The target is the small ribosomal subunit protein bS6 from Bacteria candidate phyla, possibly a single domain of it. The site is a face of its β-sheet and the adjoining loops, where hydrophobic and aromatic side chains lie among charged ones. The binder is a nanobody (VHH), numbered sequentially along the chain rather than by an antibody scheme. All structures and binding effects described here are computed, and none has been measured.

Target sequence: MIMKKYELTILFAKDNKEAESATTAILKGLGVKKIKSNSWGVKPLAYPIKKHTEALYIYFEFEADPKTAKELGLKLKLQENIIRSLLVIAE

Starting nanobody: QVQLQESGGGLVQAGGSLRLSCVASGRTFGLDWRVWFRQAPGKERKFVAAIIRGAPFYAESVKGRFTISRDNAKNTVHLQMNSLKPEDTAVYYCHSVSEEELRAYWGKGTQVTVSS

The two are predicted to dock like this:
């Protein structure tokens, strides 16, 4: 099993105070390791996304195998409260 | 495949200014996000500023004092840091994201020390 470093940036509605803890719970439920998170705060969007003109940016770092990262991607697509997510592998 | 190199760190008195630079080399096409983070001793790494597709973003603690800018011709991003405070003391990291590659890149950091 080869562990890789990932960064996940998720955009939530600006008043979603539970967004960080809810996402952390999803990550823990998938068994990812070394979770770190940081709120970047509410920022304007360059263009509206799903009718939102602002978003709360939550940034995560974690370690996982690629199979788990794929499962995370699928699970995040099912979350209606997520405006946008970007999952990248870190070098 | 992408290397990020910070420069411009150092020791400065409170109230002073520094200008950090980060040069990207290697395959630099499509670096959509140019970001600065910092890590104070004993603390987690925190967001400072980003420029994403030309739009600047700032952490509240630095808004009005720091300015991020990008020179695409030189593959360089700058962080102009004015009115520096001792709490700005940290290692400053350059960070970049390519949305096309779904990859993030990190520099090795440059130390900024603000003395009272």
């Amino acid at each position: 099993m080869i562990m890789k470093k990932y960064e996940l940036t998720i955009l939530f509605a600006k008043d979603n105070k539970e967004a960080e803890s809810a996402t952390t719970a999803i990550l823990k439920g998938l068994g990812v390791k070394k979770i770190k998170s940081n709120s970047w705060g509410v920022k304007p969007l360059a263009y509206p996304i799903k009718k939102h003109t602002e978003a709360l940016y939550i940034y995560f770092e974690f370690e996982a195998d690629p199979k788990t990262a794929k499962e995370l991607g699928l699970k995040l697509k099912l979350q209606e409260n997520i405006i946008r997510s970007l999952l990248v592998i870190a070098e | 495949q992408v290397q990020l190199q910070e420069s411009g760190g150092g020791l400065v008195q409170a109230g002073g200014s520094l200008r950090l630079s980060c040069v990207a080399s290697g395959r630099t096409f499509g670096l959509d996000w140019r970001v600065w983070f910092r890590q104070a001793p004993g603390k987690e790494r925190k967001f400072v500023a980003a420029i994403i597709r030309g739009a600047p973003f700032y952490a509240e603690s630095v808004k009005g004092r720091f300015t991020i800018s990008r020179d695409n011709a030189k593959n360089t991003v700058h962080l102009q840091m004015n009115s520096l405070k001792p709490e700005d003391t940290a290692v400053y990291y350059c960070h970049s994201v390519s949305e096309e590659e779904l990859r993030a890149y990190w520099g090795k950091g440059t130390q900024v020390t603000v003395s009272s």

In the starting model, the nanobody's CDR3 runs along the target strand from Val88 to Glu91, while CDR1 and framework aromatics cover target Trp40 and CDR2 meets target Lys43. Each candidate is built on the current lead, initially this design, and compared with it. Replacements are always in the nanobody.

## Candidate 1

Trp33Met in CDR1, with His95Tyr and Leu102Glu in CDR3, gives a large predicted loss. In the lead, Trp33 rests against target Thr9, Trp40 and Leu86, His95 hydrogen-bonds to target Glu7, and Leu102 touches target Val88. The candidate has no reliable pose. Losing the broad indole surface or crowding Glu7 could contribute, but the effects cannot be separated.

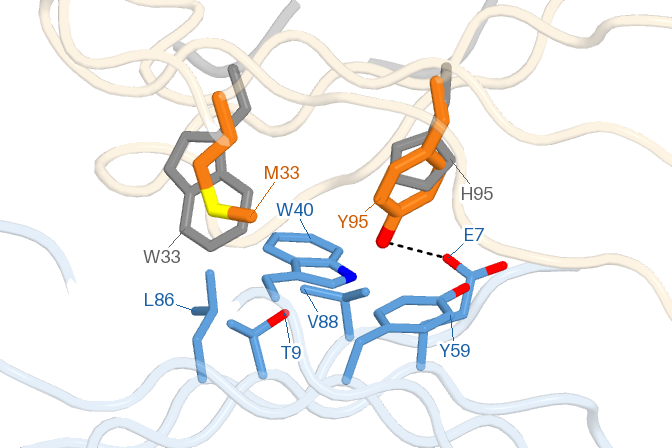
Trp33Met and His95Tyr near target Glu7, Thr9, Trp40 and Leu86, with old side chains gray, new ones orange and target residues blue. Dashes in these pictures mark polar contacts in a single prediction; the description keeps to bonds found in a majority of the models.

## Candidate 2

With Ala55Arg alone in CDR2, the design ranks worse. Ala55 makes no persistent target contact, and the arginine variant cannot be placed with confidence, so contacts do not explain the loss.

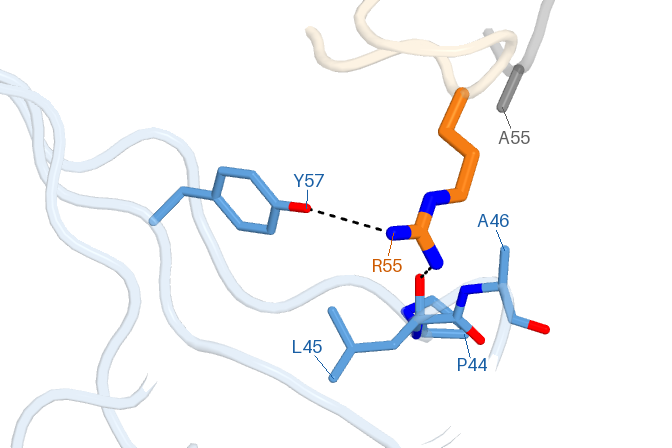
Ala55Arg beside target Pro44, Leu45, Ala46 and Tyr57.

## Candidate 3

Arg53Tyr and Ala55Arg in CDR2, together with Val97Ile in CDR3, score above the starting design. Tyr53 has no stable contact but removes a positive charge close to target Arg84. Arg55 now lies against target Ala46, and Ile97 settles on target Val88, which valine only grazed. Since Ala55Arg ranks lower by itself, the gain appears to need at least one of its companions, perhaps through relieved repulsion or fuller hydrophobic contact. This becomes the current lead.

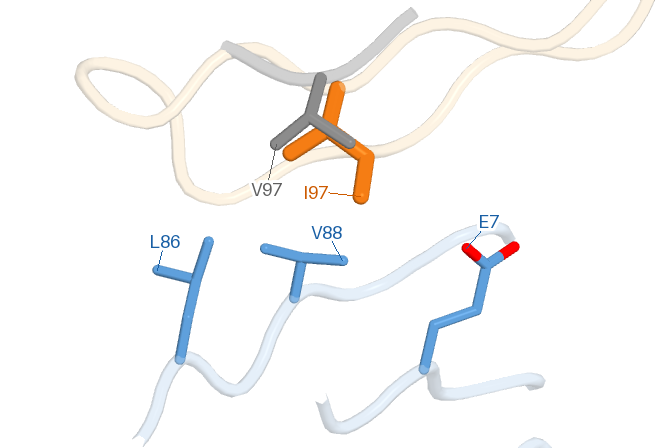
Val97Ile with target Glu7, Leu86 and Val88.

## Candidate 4

Combining Arg55Leu, Ile97Met and Glu99Tyr produces a design that ranks far lower, with no trustworthy pose. The replacements alter the side chains touching target Ala46 and Val88 and remove the CDR3 carboxylate that pairs with target Arg84. Loss of that salt bridge is one plausible cause.

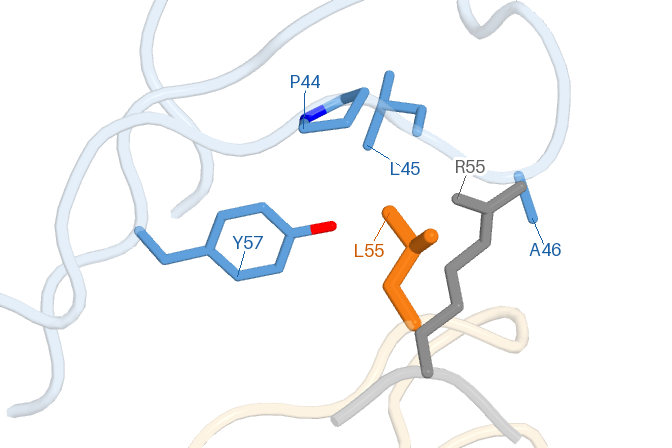
Arg55Leu near target Pro44, Leu45, Ala46 and Tyr57.

## Candidate 5

The CDR3 replacements Ser98Asn, Glu101Arg and Leu102Lys bring a predicted gain. Asn98 brushes target Val88, whereas serine had no lasting contact, and position 101 has none before or after. Lys102 gives up leucine's contact with Val88 but keeps the main-chain hydrogen bond to target Ile89, which needs no particular side chain. Elsewhere, nanobody Ile52 reaches target Tyr57 and Ala104 leaves target Ala90.

The added positive charge may suit a strand flanked by target Glu7 and Glu91, although no new salt bridge appears. All three replacements pass into the current lead.

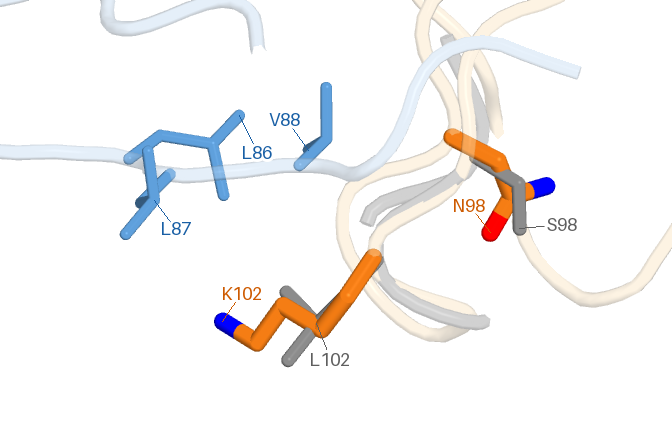
Leu102Lys and Ser98Asn with target Leu86, Leu87 and Val88.

## Candidate 6

Val35Ile, Arg55Tyr and Arg103Tyr, one in each CDR, together score far below the current lead. Ile35 touches target Trp40 as valine did. Tyr55 retains contact with target Ala46 but lacks the hydrogen bonds that Arg55 makes in this lead to the target's Pro44 backbone and Tyr57. Tyr103 still lies against target Ile89 and Glu91 but cannot form a salt bridge. The rings thus keep much of the packing, suggesting that the missing polar interactions matter.

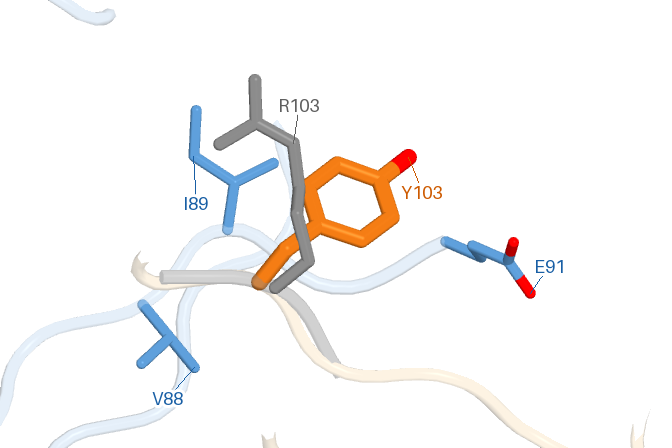
Arg103Tyr beside target Val88, Ile89 and Glu91.

## Candidate 7

Lys102Ile, Arg103Lys and Ala104Met in CDR3 are predicted to bind much worse. In the lead, this stretch pairs through its backbone with target Ile89 and Glu91. The candidate yields no dependable pose. Lysine preserves the charge at 103, so the cause may lie in the lost guanidinium group or in bulk that disturbs strand pairing.

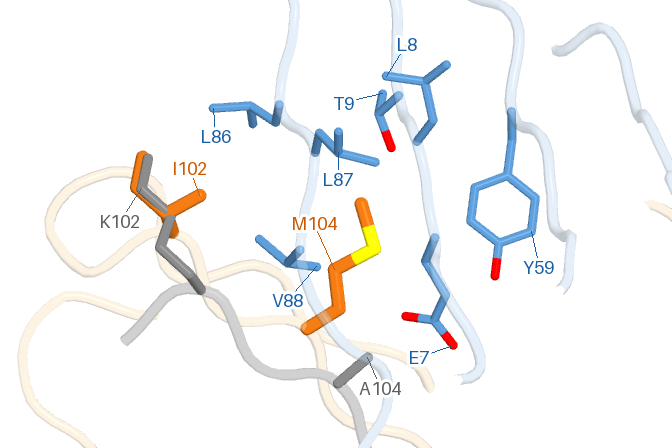
Ala104Met and Lys102Ile with target Glu7, Thr9, Leu86 and Val88.

## Candidate 8

A large predicted loss follows Arg55His, Pro56Ile and Arg103Phe. His55 touches target Pro44 but loses arginine's hydrogen bonds and its reach to Leu45 and Ala46. Ile56 gains a backbone hydrogen bond to target Lys43, which proline only skimmed. Phe103 keeps the packing against target Ile89 and Glu91 without the salt bridge, and nanobody Tyr105 leaves Glu91. As in candidate 6, both arginines are gone, so their contributions remain entangled.

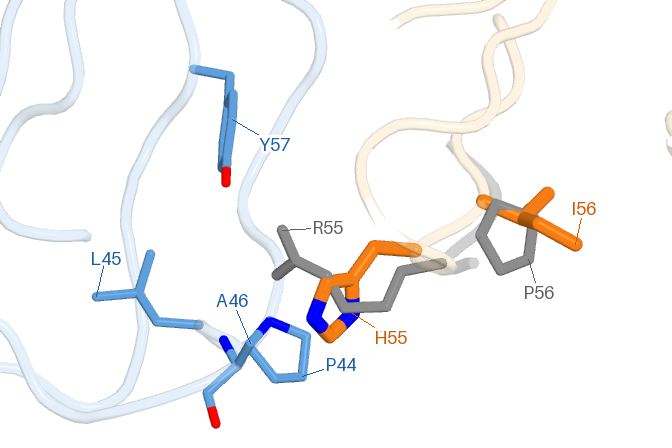
Arg55His and Pro56Ile near target Pro44, Leu45, Ala46 and Tyr57.

## Candidate 9

The single CDR2 replacement Ile52Thr ranks far worse. Ile52 lies against target Trp40 and Tyr57, while the smaller, more polar threonine holds neither. Nanobody Trp33 picks up contact with Tyr57, evidently without compensating. Isoleucine probably supplies hydrophobic bulk beside these rings and may also support the shape of CDR2.

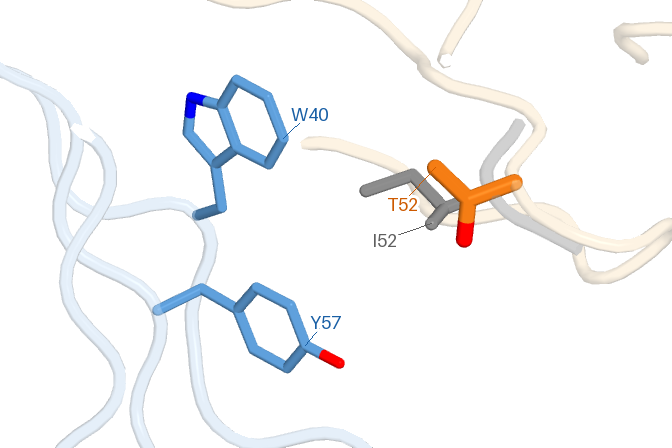
Ile52Thr with target Trp40 and Tyr57.

## Candidate 10

Ala50Pro in CDR2, with Ile97Leu and Tyr105Met in CDR3, ranks lower than the current lead. Each keeps its target partner (Trp40, Val88 and Glu91, respectively), and Leu97 adds Leu86. Nanobody Tyr53 gains target Ala46 and Tyr47, but Val35 and Ile52 lose target Trp40, and Ile52 also loses Tyr57. Thinner coverage of Trp40 may outweigh the additions.

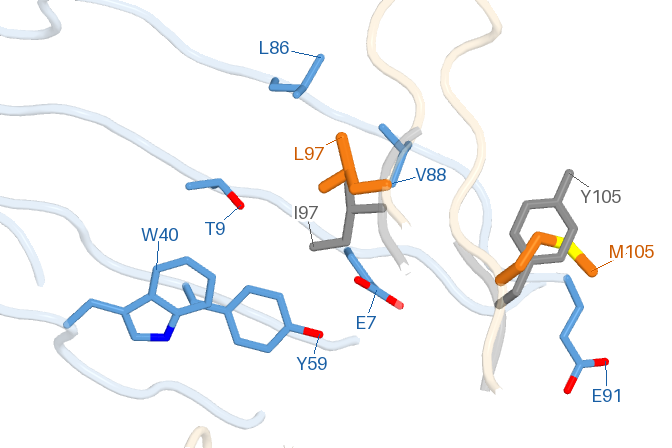
Ile97Leu and Tyr105Met with target Leu86, Val88 and Glu91.

## Candidate 11

With Val35Tyr, Glu99Arg and Arg103Lys, the candidate is predicted to bind far worse, and its placement is uncertain. Glu99Arg turns the partner of target Arg84 into a like charge, Tyr35 adds a large ring where valine meets target Trp40, and Lys103 shortens the side chain paired with target Glu91. Repulsion and crowding are both plausible.

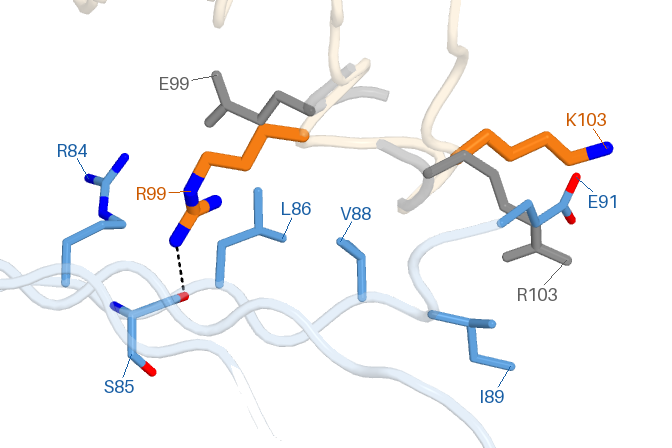
Glu99Arg and Arg103Lys near target Arg84, Leu86, Ile89 and Glu91.

## Candidate 12

Ile52Val, Phe57Gln and Ala104Arg rank much lower, and no convincing pose emerges. In the lead, nanobody Ile52 and Phe57 both cover target Trp40 and Tyr57, with Phe57 also meeting Lys43. Their replacements offer less nonpolar surface, while Arg104 puts a long side chain where the backbone pairs with target Ile89 and Glu91. Any of these could contribute.

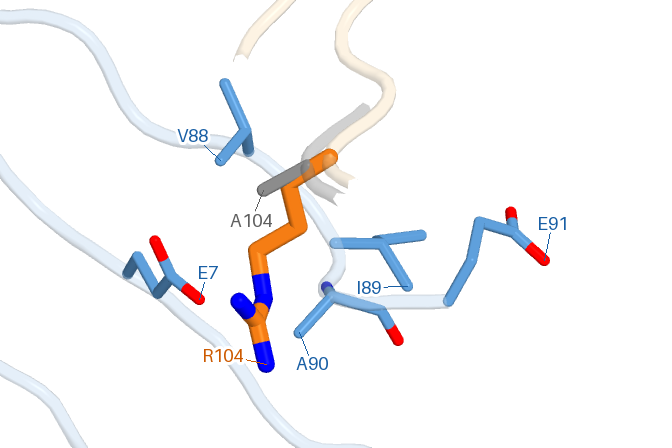
Ala104Arg, laid onto the earlier design's pose, with target Glu7, Val88, Ile89, Ala90 and Glu91.

## Candidate 13

Phe57Leu, Arg103Ser and Ala104Glu give a large predicted loss, without a reliable model of the complex. Leu57 remains hydrophobic, but Ser103 cannot form the salt bridge to target Glu91, and Glu104 brings negative charge toward target Glu7 and Glu91. With these CDR3 changes present, the result says little about leucine itself.

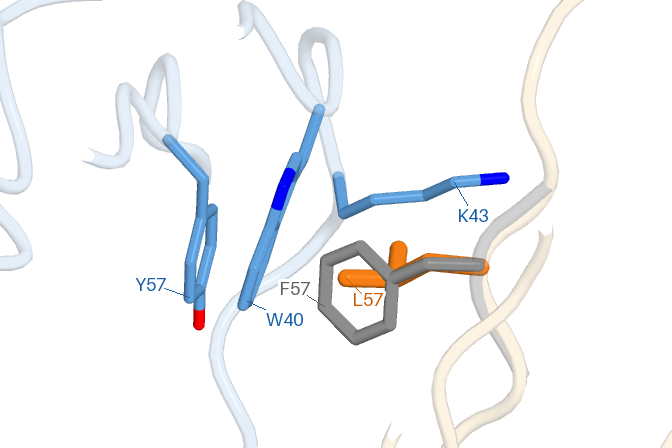
Phe57Leu, laid onto the earlier design's pose, with target Trp40, Lys43 and Tyr57.

## Candidate 14

On its own, Phe57Ile in CDR2 ranks higher. Isoleucine keeps the ring's contacts with target Trp40, Lys43 and Tyr57 and adds Pro44. Nanobody Tyr53 now meets target Ala46 and Tyr47, and Tyr58 makes a backbone hydrogen bond to Lys43. In exchange, Ile52 draws away from the target aromatics and Arg55 loses its hydrogen bond to Pro44. The compact, branched side chain seems to let CDR2 seat more favorably, and the candidate becomes the current lead.

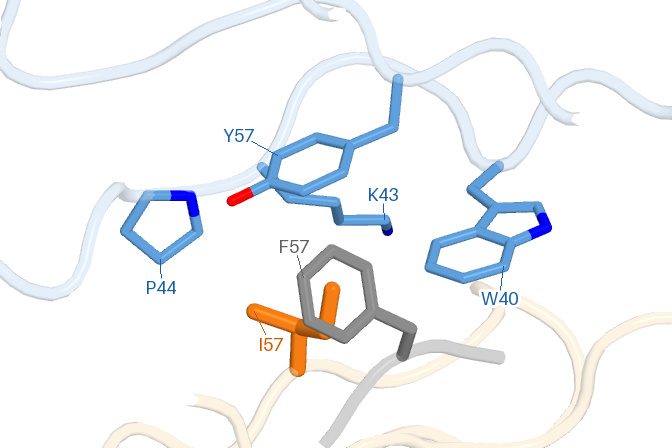
Phe57Ile with target Trp40, Lys43, Pro44 and Tyr57.

## Candidate 15

Ala104Gly in CDR3 scores below the current lead. Alanine makes main-chain hydrogen bonds to target Ile89 and Glu91, whereas glycine keeps only the link to Ile89. Its greater flexibility probably lets the end of the paired strand fray.

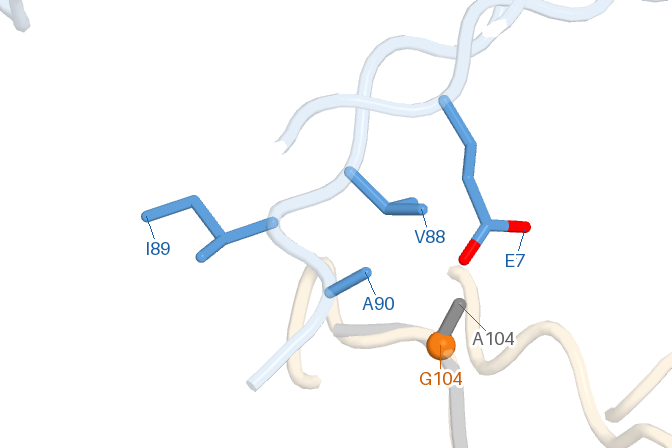
Ala104Gly beside target Glu7, Val88, Ile89 and Ala90.

## Candidate 16

Ile52Asn, Tyr58Phe and Ala104Val together rank far worse and leave the pose unresolved. Ile52 only lightly touches target Ala46 and Tyr57 in this lead, but a polar substitute might still unsettle CDR2. Tyr58 meets target Lys43 through a backbone hydrogen bond, which phenylalanine could in principle keep. Val104 adds branching within the strand pairing. No single cause stands out.

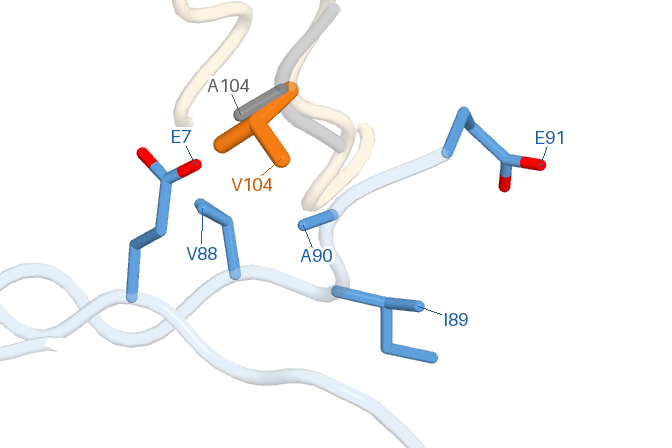
Ala104Val, laid onto the earlier design's pose, with target Glu7, Val88, Ile89, Ala90 and Glu91.

## Candidate 17

Ile97Trp alone in CDR3 causes a large predicted loss. Isoleucine fits against target Leu86 and Val88, while the tryptophan variant has no credible pose. The indole is probably too large for the space over this hydrophobic patch.

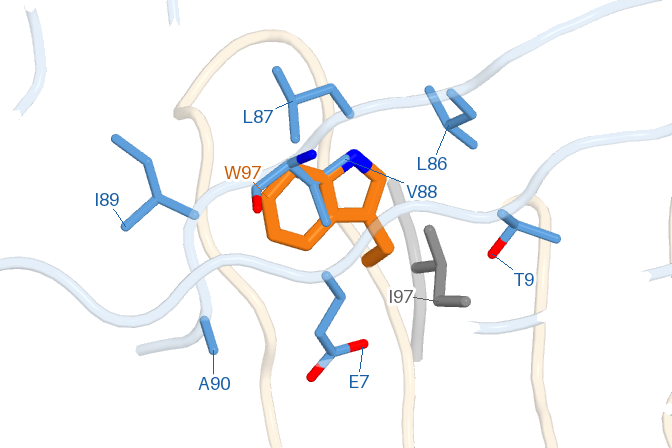
Ile97Trp, laid onto the earlier design's pose, with target Thr9, Leu86, Leu87 and Val88.

## Candidate 18

The CDR2 replacement Arg55Tyr is predicted to bind worse. Both side chains touch target Pro44 and Ala46, so the visible differences lie with their neighbors. Nanobody Tyr53 loses target Ala46 and Tyr47, and Ile57 loses Pro44, although Ile52 regains target Tyr57. The rigid ring may shift the loop in a way that flexible arginine does not.

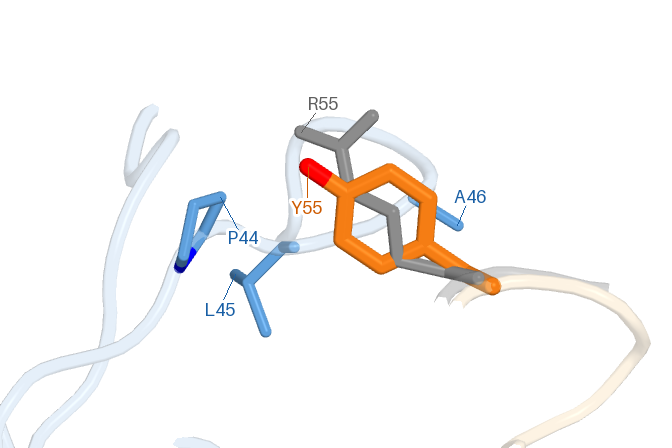
Arg55Tyr with target Pro44, Leu45 and Ala46.

## Final design

Candidate 14 is the best design overall, ranking far better than the start with a confidently predicted interface. It carries Arg53Tyr, Ala55Arg, Phe57Ile, Val97Ile, Ser98Asn, Glu101Arg and Leu102Lys.

Final nanobody: QVQLQESGGGLVQAGGSLRLSCVASGRTFGLDWRVWFRQAPGKERKFVAAIIYGRPIYAESVKGRFTISRDNAKNTVHLQMNSLKPEDTAVYYCHSINEERKRAYWGKGTQVTVSS

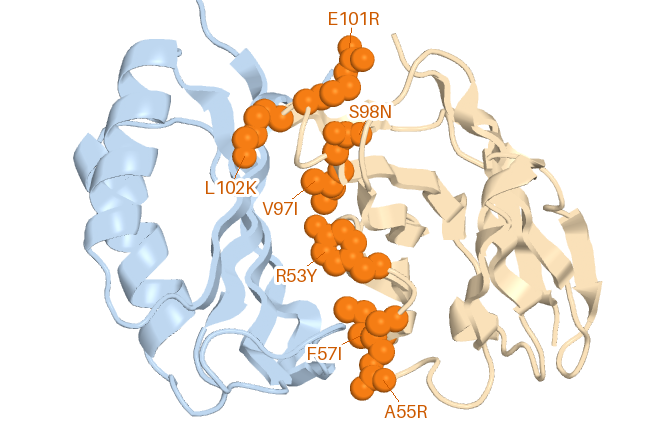
The final complex, with the target pale blue, the nanobody pale orange and side chains that differ from the start as orange spheres.

## What the predictions favor at this site

The predictions favor a CDR3 whose backbone pairs with target Ile89 and Glu91 through nanobody positions 102 and 104. Alanine suits 104: glycine ranks lower, and larger residues appear only in poorly ranked combinations. Position 97 suits a medium aliphatic side chain such as isoleucine over target Leu86 and Val88, and tryptophan should be avoided there.

The final model surrounds this core with complementary polar groups. Nanobody Glu99 pairs with target Arg84, Arg103 with Glu91, Arg45 with Glu61 and Glu60 with Lys43, while His95 and Trp106 hydrogen-bond to target Glu7. Every candidate that replaces Glu99 or Arg103 ranks far lower, though always alongside other changes. Positive charge near target Arg84 is probably best avoided.

The sheet face favors nonpolar cover, with nanobody Trp33 on target Thr9 and Leu86, Phe37 on Tyr59, and Val35, Phe47 and Ile57 on Trp40. In CDR2, isoleucine is preferred to phenylalanine at 57 and to threonine at 52. Against the target's Pro44 to Tyr47 segment, the predictions favor Tyr53 beside Arg55. Arginine outranks tyrosine at 55, but it is disfavored when introduced alone, so it should be judged together with the surrounding residues.